# Fitting a nanobody to a PucR helix-turn-helix domain

The most distinctive residue at this site is a histidine on one of the target's helices, where the nanobody's CDR1 and CDR2 loops converge. The target is a Streptomyces protein containing a PucR C-terminal helix-turn-helix domain.

Target sequence: MPHTTPPAPGGSSAPATLERLLSAVPADVRAVFSARTLRPLLPEHDRTGTLLHTLEVFLRHDASWSRTAAALRLHVNTVRYRIQRIEHLTGRDLTRLPHRLDLHAALLCRAGTAGGEA

Starting nanobody: QVQLVESGGGVVQPGRSLRLSCAASGFTGRYDLMGWYRQAPGKQRELVASIMLFDGPTNYADSVKGRFTISRDNSKNTMYLQMNSLKPEDTAVYYCAKKVPDADSAKTYWGQGTQVTVSS

Co-folded model of the target and the binder:
Amino acid sequence: MPHTTPPAPGGSSAPATLERLLSAVPADVRAVFSARTLRPLLPEHDRTGTLLHTLEVFLRHDASWSRTAAALRLHVNTVRYRIQRIEHLTGRDLTRLPHRLDLHAALLCRAGTAGGEA
Amino acid sequence: QVQLVESGGGVVQPGRSLRLSCAASGFTGRYDLMGWYRQAPGKQRELVASIMLFDGPTNYADSVKGRFTISRDNSKNTMYLQMNSLKPEDTAVYYCAKKVPDADSAKTYWGQGTQVTVSS
């Protein structure tokens, strides 16, 4: 049966971004997803936060080693090593979009759990 | 250039063990990531275990932790997967993979796969 009235234009009643969609997920579910997905990169496993920060910059720069290296002021070989380390620790293949989306969603869930927008 | 050859697959009863081998040839690079993947009929290929060459710890999918062990013998350029307590859900084609740098990204080389079938 089709709906007789769709939501109002502009999407005020429906999420229009991944971040908004994820905010509708219960907070405990979001916390579990982000913690499980990012666990090896979190402070209890990587006290410097270096891999987590590198991942954030990498995703922001479209998974480019060279642009990430420029943004972090690092040699590209350092970025390559860190990305391979992240892949190994998380079990994700960062050359594949679905895997990058999982990690990005986990980062969004983590920021939302802290009550702020990242 | 990089070639990977899996061996050790077969048909076994539940609860038994198999050991897979992956012999690698071709260029060797530092910071290489190697792993075992599997693909059951109608399903996507999934990571089973991975190991970073030279200094890396091992990592495992939750479904195989405690039952499977990945290891390497650098003198033979060979990676292994010891599979204990095999279950019917472990039935799949198992592939070894090696990920190496390529331009501004990475390239994954795959073996041709070895079939593992766990059935009574």

The structures and outcomes here all come from computation, so the rankings reflect predicted interfaces and no measured affinities. Numbering runs sequentially along each chain, without an antibody scheme. Each variant is made from, and compared with, the best design so far, which I call the template. Replacements are always in the binder.

## The charged patch and the helix around H88

The first replacement is K99N. In CDR3, K99 rests against target E87 and forms salt bridges with E87 and D93. Here's what it does to this binder: it lowers predicted affinity. The variant has no reliable modelled pose, so its contacts are unknown, but a short, neutral asparagine presumably cannot bridge those carboxylates.

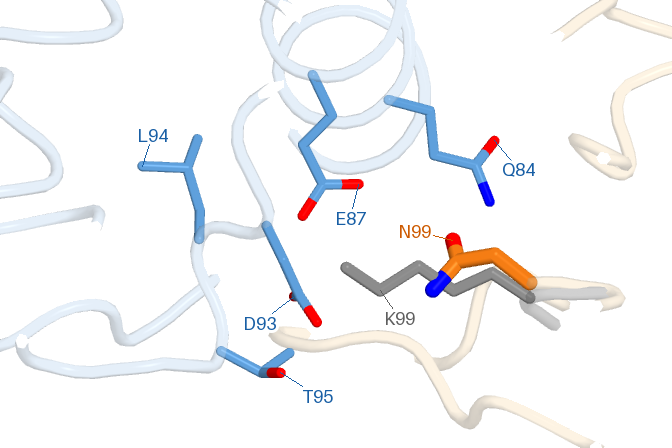
K99N laid onto the template's pose, with the old side chain gray, the new one orange and target residues, including E87 and D93, blue. These views use one predicted model apiece and draw its polar contacts as dashes; the text goes by what most predictions agree on, which may be fewer bonds.

Next come Y31Q, I51S and K99S together. In CDR1, Y31 leans on target Y81 and makes a backbone hydrogen bond to Q84; I51 in CDR2 only grazes target H88, and K99 holds its salt bridges. This set, compared with the template, is predicted to reduce affinity. No dependable pose emerges. Losing the lysine's charge could be enough, though the other replacements may contribute.

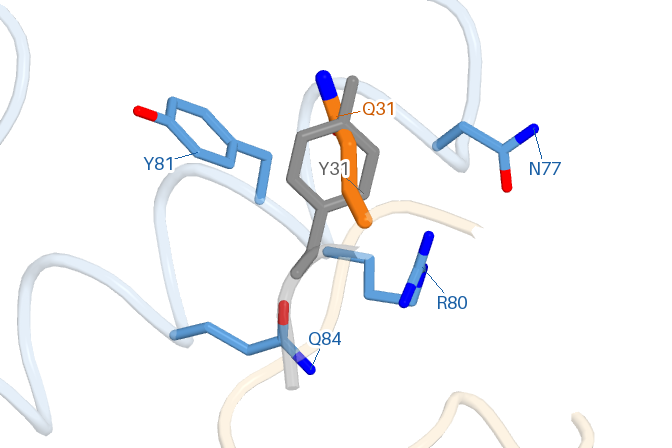
Y31Q beside target N77, R80, Y81 and Q84.

Another variant combines M52F, P57S and K99T. In CDR2, M52 nestles among target Y81, Q84, R85 and H88, while P57 touches target R85 and H88 and hydrogen-bonds to the latter through its backbone. Versus the template, this variant is probably the weaker binder in the prediction. Its placement is uncertain, and with the lysine's salt bridges also removed, neither CDR2 replacement can be judged separately.

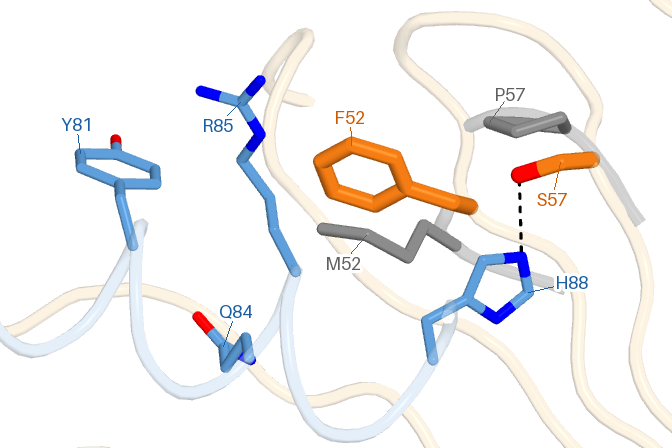
M52F and P57S with target Y81, Q84, R85 and H88.

D104Y moves to the other end of the site. There, D104 in CDR3 lies against target S64, W65 and S66, hydrogen-bonding to both serines and to the backbone of W65 and S66. When tyrosine is introduced, predicted binding is weakened. The complex is poorly defined. Aspartate suits the exposed backbone NH groups at the start of a helix, and a bulky ring probably cannot reproduce that fit.

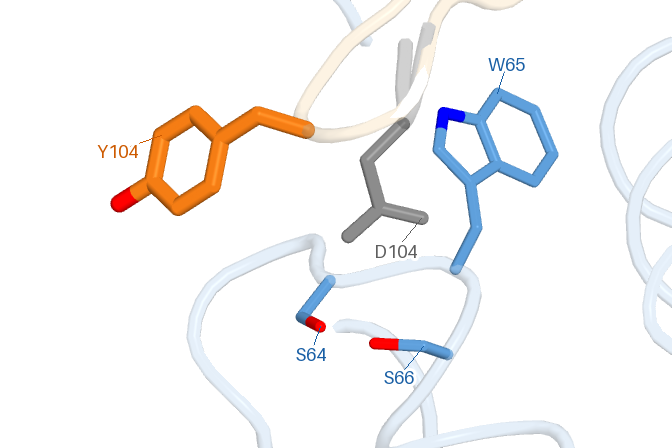
D104Y next to target S64, W65 and S66.

Y31S, M52Q and S105G alter every CDR at once. Y31 and M52 both contact target Y81, while S105 merely brushes target W65 and T95. Here's what the combination does: it lowers computed affinity. There is no trustworthy structure to inspect. Trading an aromatic ring and a methionine for polar groups may cost nonpolar contact, but no single replacement is isolated.

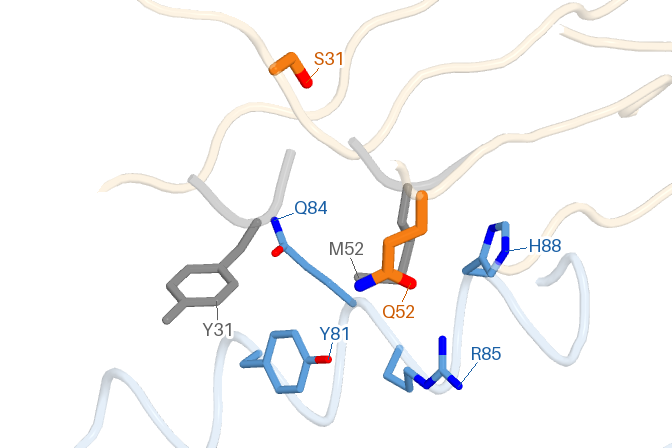
M52Q and Y31S laid onto the template's pose, near target Y81, Q84, R85 and H88.

L33S shrinks a CDR1 leucine that sits against target E87 and H88. Compared with the template, it is predicted to reduce affinity. The new contacts cannot be assigned, but serine is likely too small and polar to cover the histidine ring and the glutamate's methylene groups.

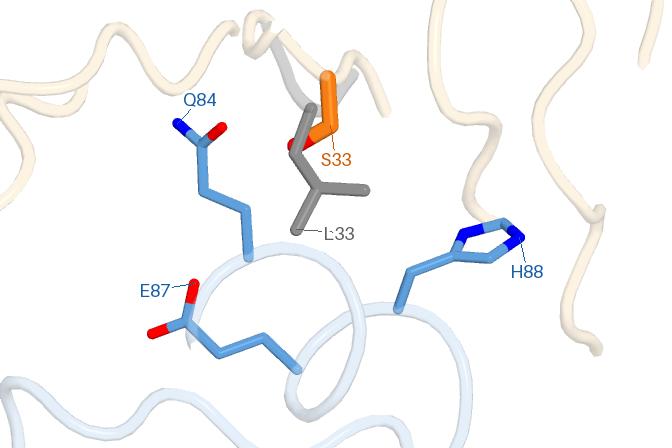
L33S overlaid on the template's pose, with target Q84, E87 and H88.

D104P replaces the aspartate that hydrogen-bonds along target S64 to S66. Versus the template, the proline variant is expected to be the weaker binder. It settles into no clear position. Proline's side chain cannot accept hydrogen bonds, and its ring may also restrict the shapes CDR3 can take.

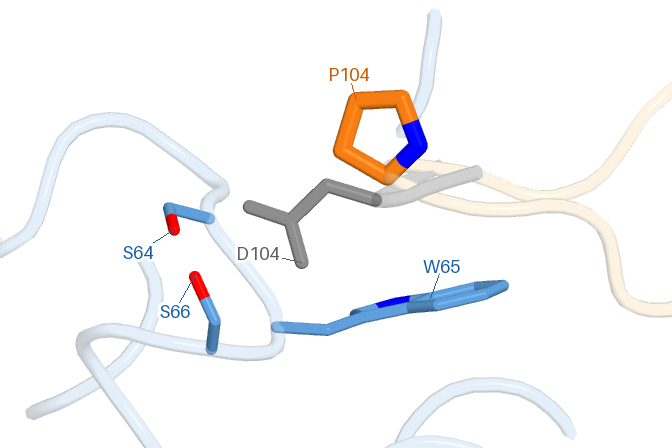
D104P overlaid on the template's pose, beside target S64, W65 and S66.

K99H puts a histidine where lysine pairs with target E87 and D93. When it is introduced into the template, modelled binding is weakened, and the pose is again uncertain. Histidine is shorter and mostly uncharged at neutral pH. Taken with K99N, this suggests that the acidic patch needs reach and positive charge, beyond simple polarity.

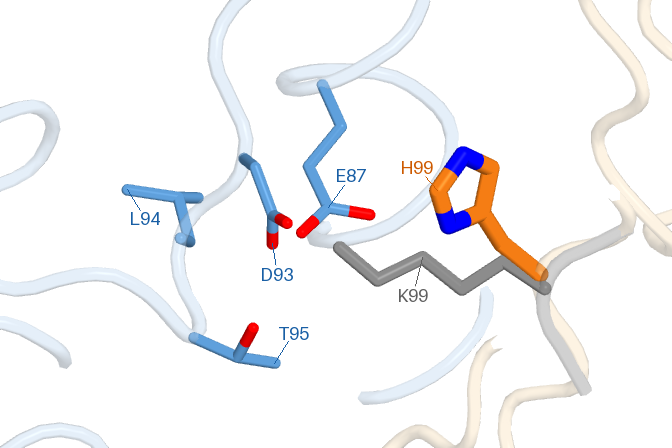
K99H laid onto the template's pose, near target E87, D93, L94 and T95.

## The Y81 and R85 face and the S64 turn

M52L changes the methionine lying among target Y81, Q84, R85 and H88. Here's what it does to this binder: it raises predicted affinity, and the variant becomes the template. L52 keeps contact with target Q84, R85 and H88 but gives up Y81. The contacts alone don't explain the gain, although a less flexible hydrophobic side chain may be cheaper to hold in place.

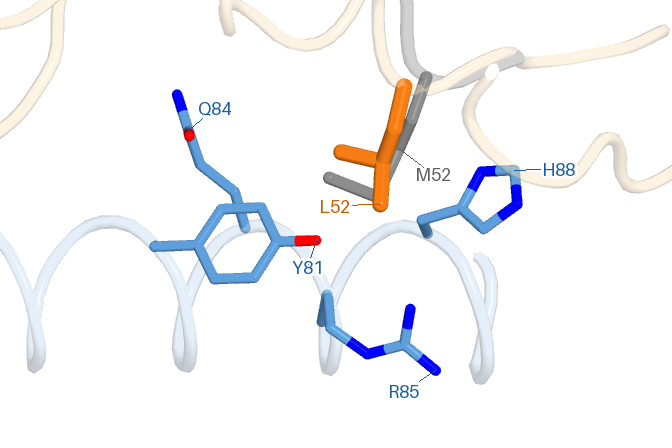
M52L among target Y81, Q84, R85 and H88.

On the L52 template, D104N swaps the carboxylate bonded to target S64, W65 and S66 for an amide. Compared with that template, it is predicted to reduce affinity sharply. No convincing arrangement is found. Since the size hardly changes, this particular hydrogen-bond network probably depends on the charge or on both oxygens acting as acceptors.

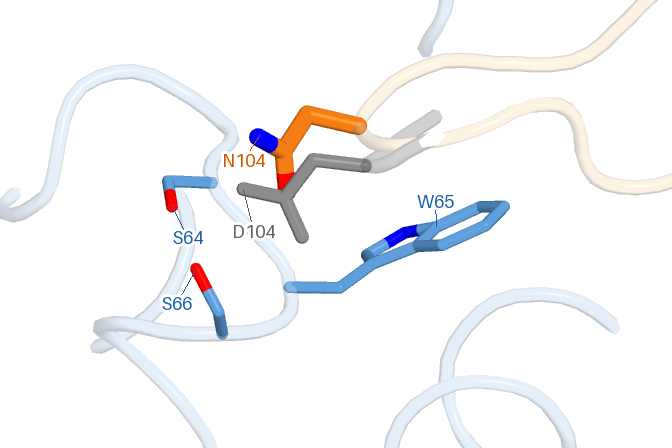
D104N alongside target S64, W65 and S66.

L52M, F54D and P57S all fall in CDR2. In the template, L52 touches target Q84, R85 and H88, F54 has no consistent partner, and P57 offers a backbone hydrogen bond to target H88. Versus the template, this variant is predicted to be much the stronger binder, and all three replacements are carried forward.

M52 regains target Y81, and D54 both rests against that tyrosine and hydrogen-bonds to it. S57 keeps the backbone bond and adds hydrogen bonds to target R85 and H88, while the binder's unchanged D55 gains a salt bridge to R85. This polar network plausibly explains the improvement, but the credit belongs to the set. Nothing here shows that methionine beats leucine. Notice too that P57S appeared earlier in a losing combination, so a group's result says little about each member.

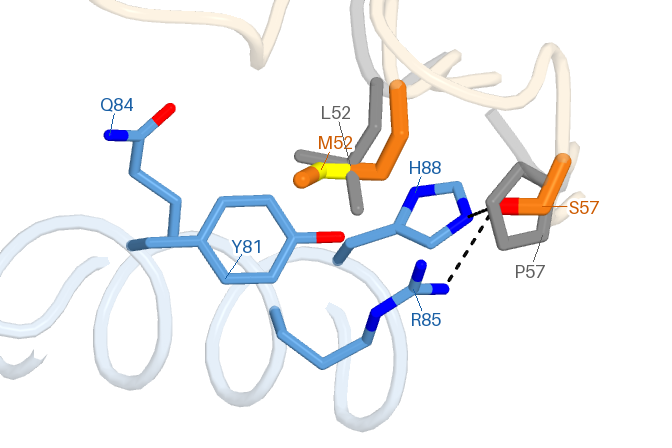
L52M and P57S facing target Y81, Q84, R85 and H88.

M52K is made on this new template, where the methionine again meets target Y81, Q84, R85 and H88. When lysine is introduced, computed binding is greatly weakened. The nanobody cannot be placed reliably. Lysine is similarly long and flexible, so the likely problem is a partly buried positive charge beside target R85.

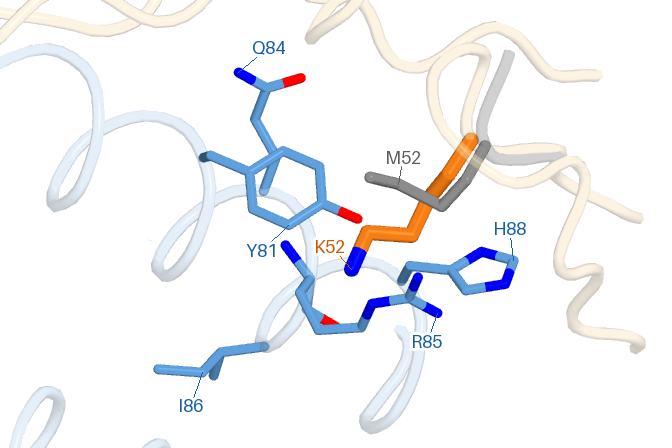
M52K laid onto the template's pose, with target Y81, Q84, R85, I86 and H88.

## The polar contacts across the three loops

S57R, D104Y and S105T come as a group. S57 hydrogen-bonds to target R85 and H88, D104 holds the target's S64 turn, and S105 lightly skims target W65 and T95. Here's what they do together: they lower predicted affinity steeply. The geometry is unresolved. An arginine could repel target R85 while tyrosine disrupts the turn contacts, and these effects cannot be separated.

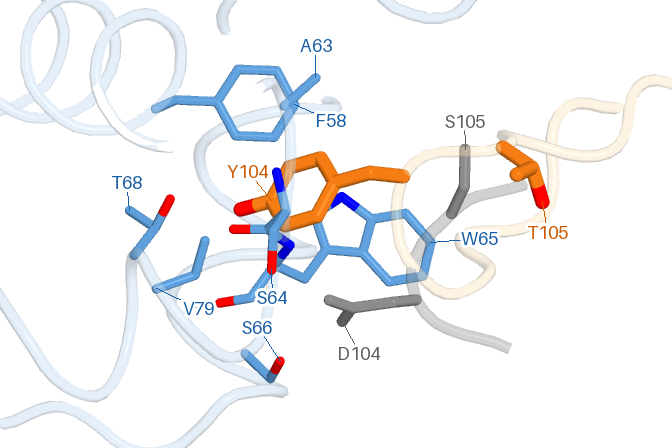
D104Y and S105T overlaid on the template's pose, near target residues including S64, W65 and S66.

The next variant carries Y31H, T58N and D104G. In this template Y31 lies against target W65, R80 and Q84 and hydrogen-bonds to E87. T58 has only marginal contact with target H88, and D104 sits at its usual turn. The set, compared with the template, is predicted to reduce affinity greatly. Without a credible pose, I can only suggest that histidine falls short of the tyrosine's reach and that glycine loosens CDR3.

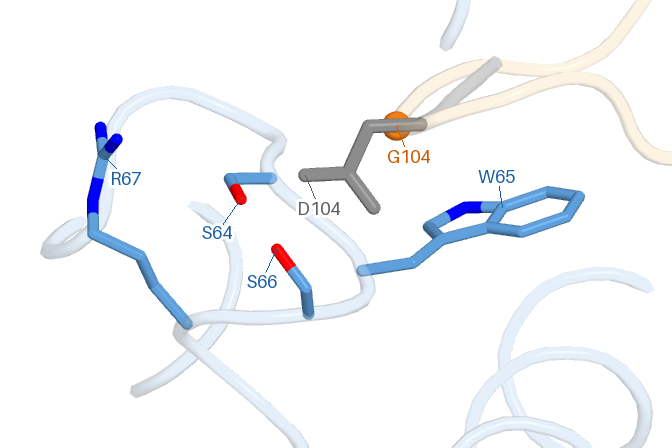
D104G by target S64, W65, S66 and R67.

D55Y replaces the CDR2 aspartate that forms a salt bridge with target R85. Versus the template, this variant is expected to be the weaker binder. Y55 makes only glancing contact with target Y81, the salt bridge is gone, and binder S57 loses its hydrogen bond to R85 as well. The aspartate seems to hold the arginine where the serine can reach it.

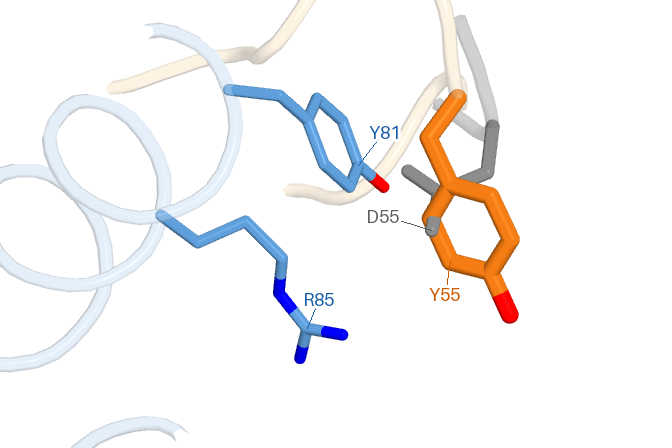
D55Y with target Y81 and R85.

D104K reverses the charge of the residue bonded to target S64, W65 and S66. When it is introduced, predicted binding is left essentially unchanged, and the template keeps D104. K104 has no persistent contact with the target, and the pose shifts. Binder L33 and K99 pick up contact with target Q84, and binder D54 gains a salt bridge to R85. Meanwhile the binder loses L33's contact with target E87, M52's with Q84 and S57's hydrogen bond to R85.

The rearrangement may compensate for the missing aspartate, which would make D104 important to one pose without being indispensable. The contacts don't reveal why lysine permits this when the other replacements do not.

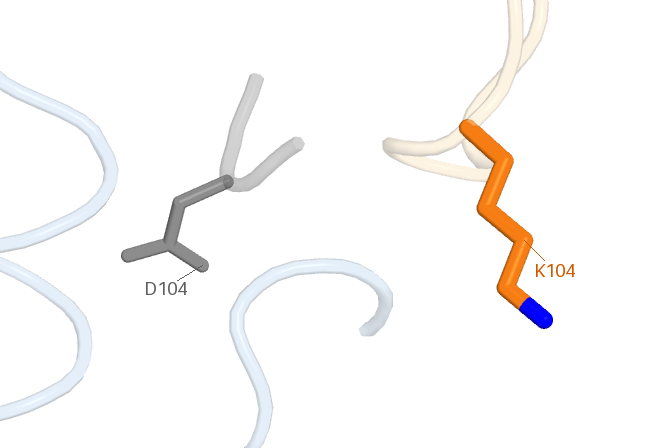
D104K, with the template laid onto the variant's pose and no target residue close enough to be drawn.

D32T, S50D and D104N each alter a hydrogen-bonding residue. D32 in CDR1 bonds through its backbone to target Q84, S50 in CDR2 bonds to target H88, and D104 engages the target's S64 turn. Here's what they do to this binder: they lower modelled affinity by a wide margin. No well-defined complex results. D104N was very costly alone on the previous template and may suffice here, leaving the other two effects unknown.

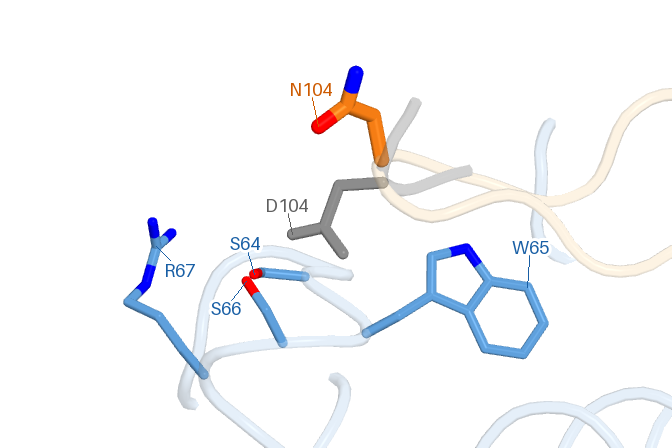
D104N near target S64, W65, S66 and R67.

## The interface as a whole

The best design is the one produced by L52M, F54D and P57S. Because position 52 returns to methionine, it differs from the start only by F54D and P57S. It ranks far above the start in predicted binding, with moderate confidence in its modelled interface.

Final nanobody: QVQLVESGGGVVQPGRSLRLSCAASGFTGRYDLMGWYRQAPGKQRELVASIMLDDGSTNYADSVKGRFTISRDNSKNTMYLQMNSLKPEDTAVYYCAKKVPDADSAKTYWGQGTQVTVSS

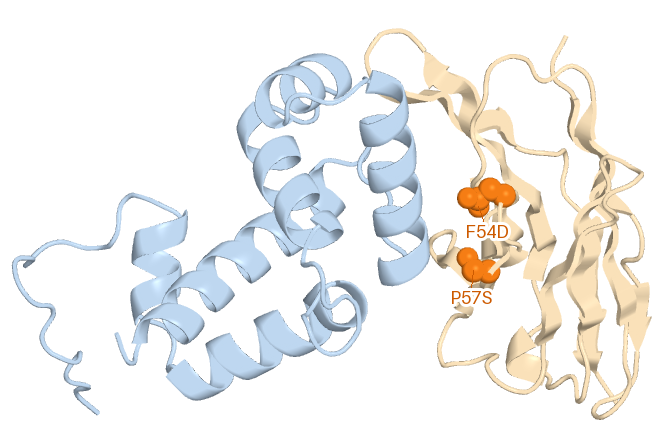
The final complex, with the target pale blue, the binder pale orange and the side chains changed by F54D and P57S as orange spheres.

Around target H88, the predictions favor hydrophobic cover ringed by hydrogen bonds. The binder's L33 and a methionine or leucine at 52 supply the cover, while its S50, S57 and N59 supply the bonds. Toward target Y81 and R85, they favor small acidic and polar groups: D55, with D54 and S57 as a pair. Binder Y31 also contacts much of the site, though it is never replaced alone.

In CDR3, the predictions favor a long, positive K99 between target E87 and D93, and an aspartate at 104 against the helix beginning at target W65. Lysine at 104 comes out about equal, with a shifted pose. They argue against tyrosine, proline or asparagine at 104, shorter neutral residues at 99, serine at 33, lysine at 52, and giving up the aspartate at 55 that pairs with target R85.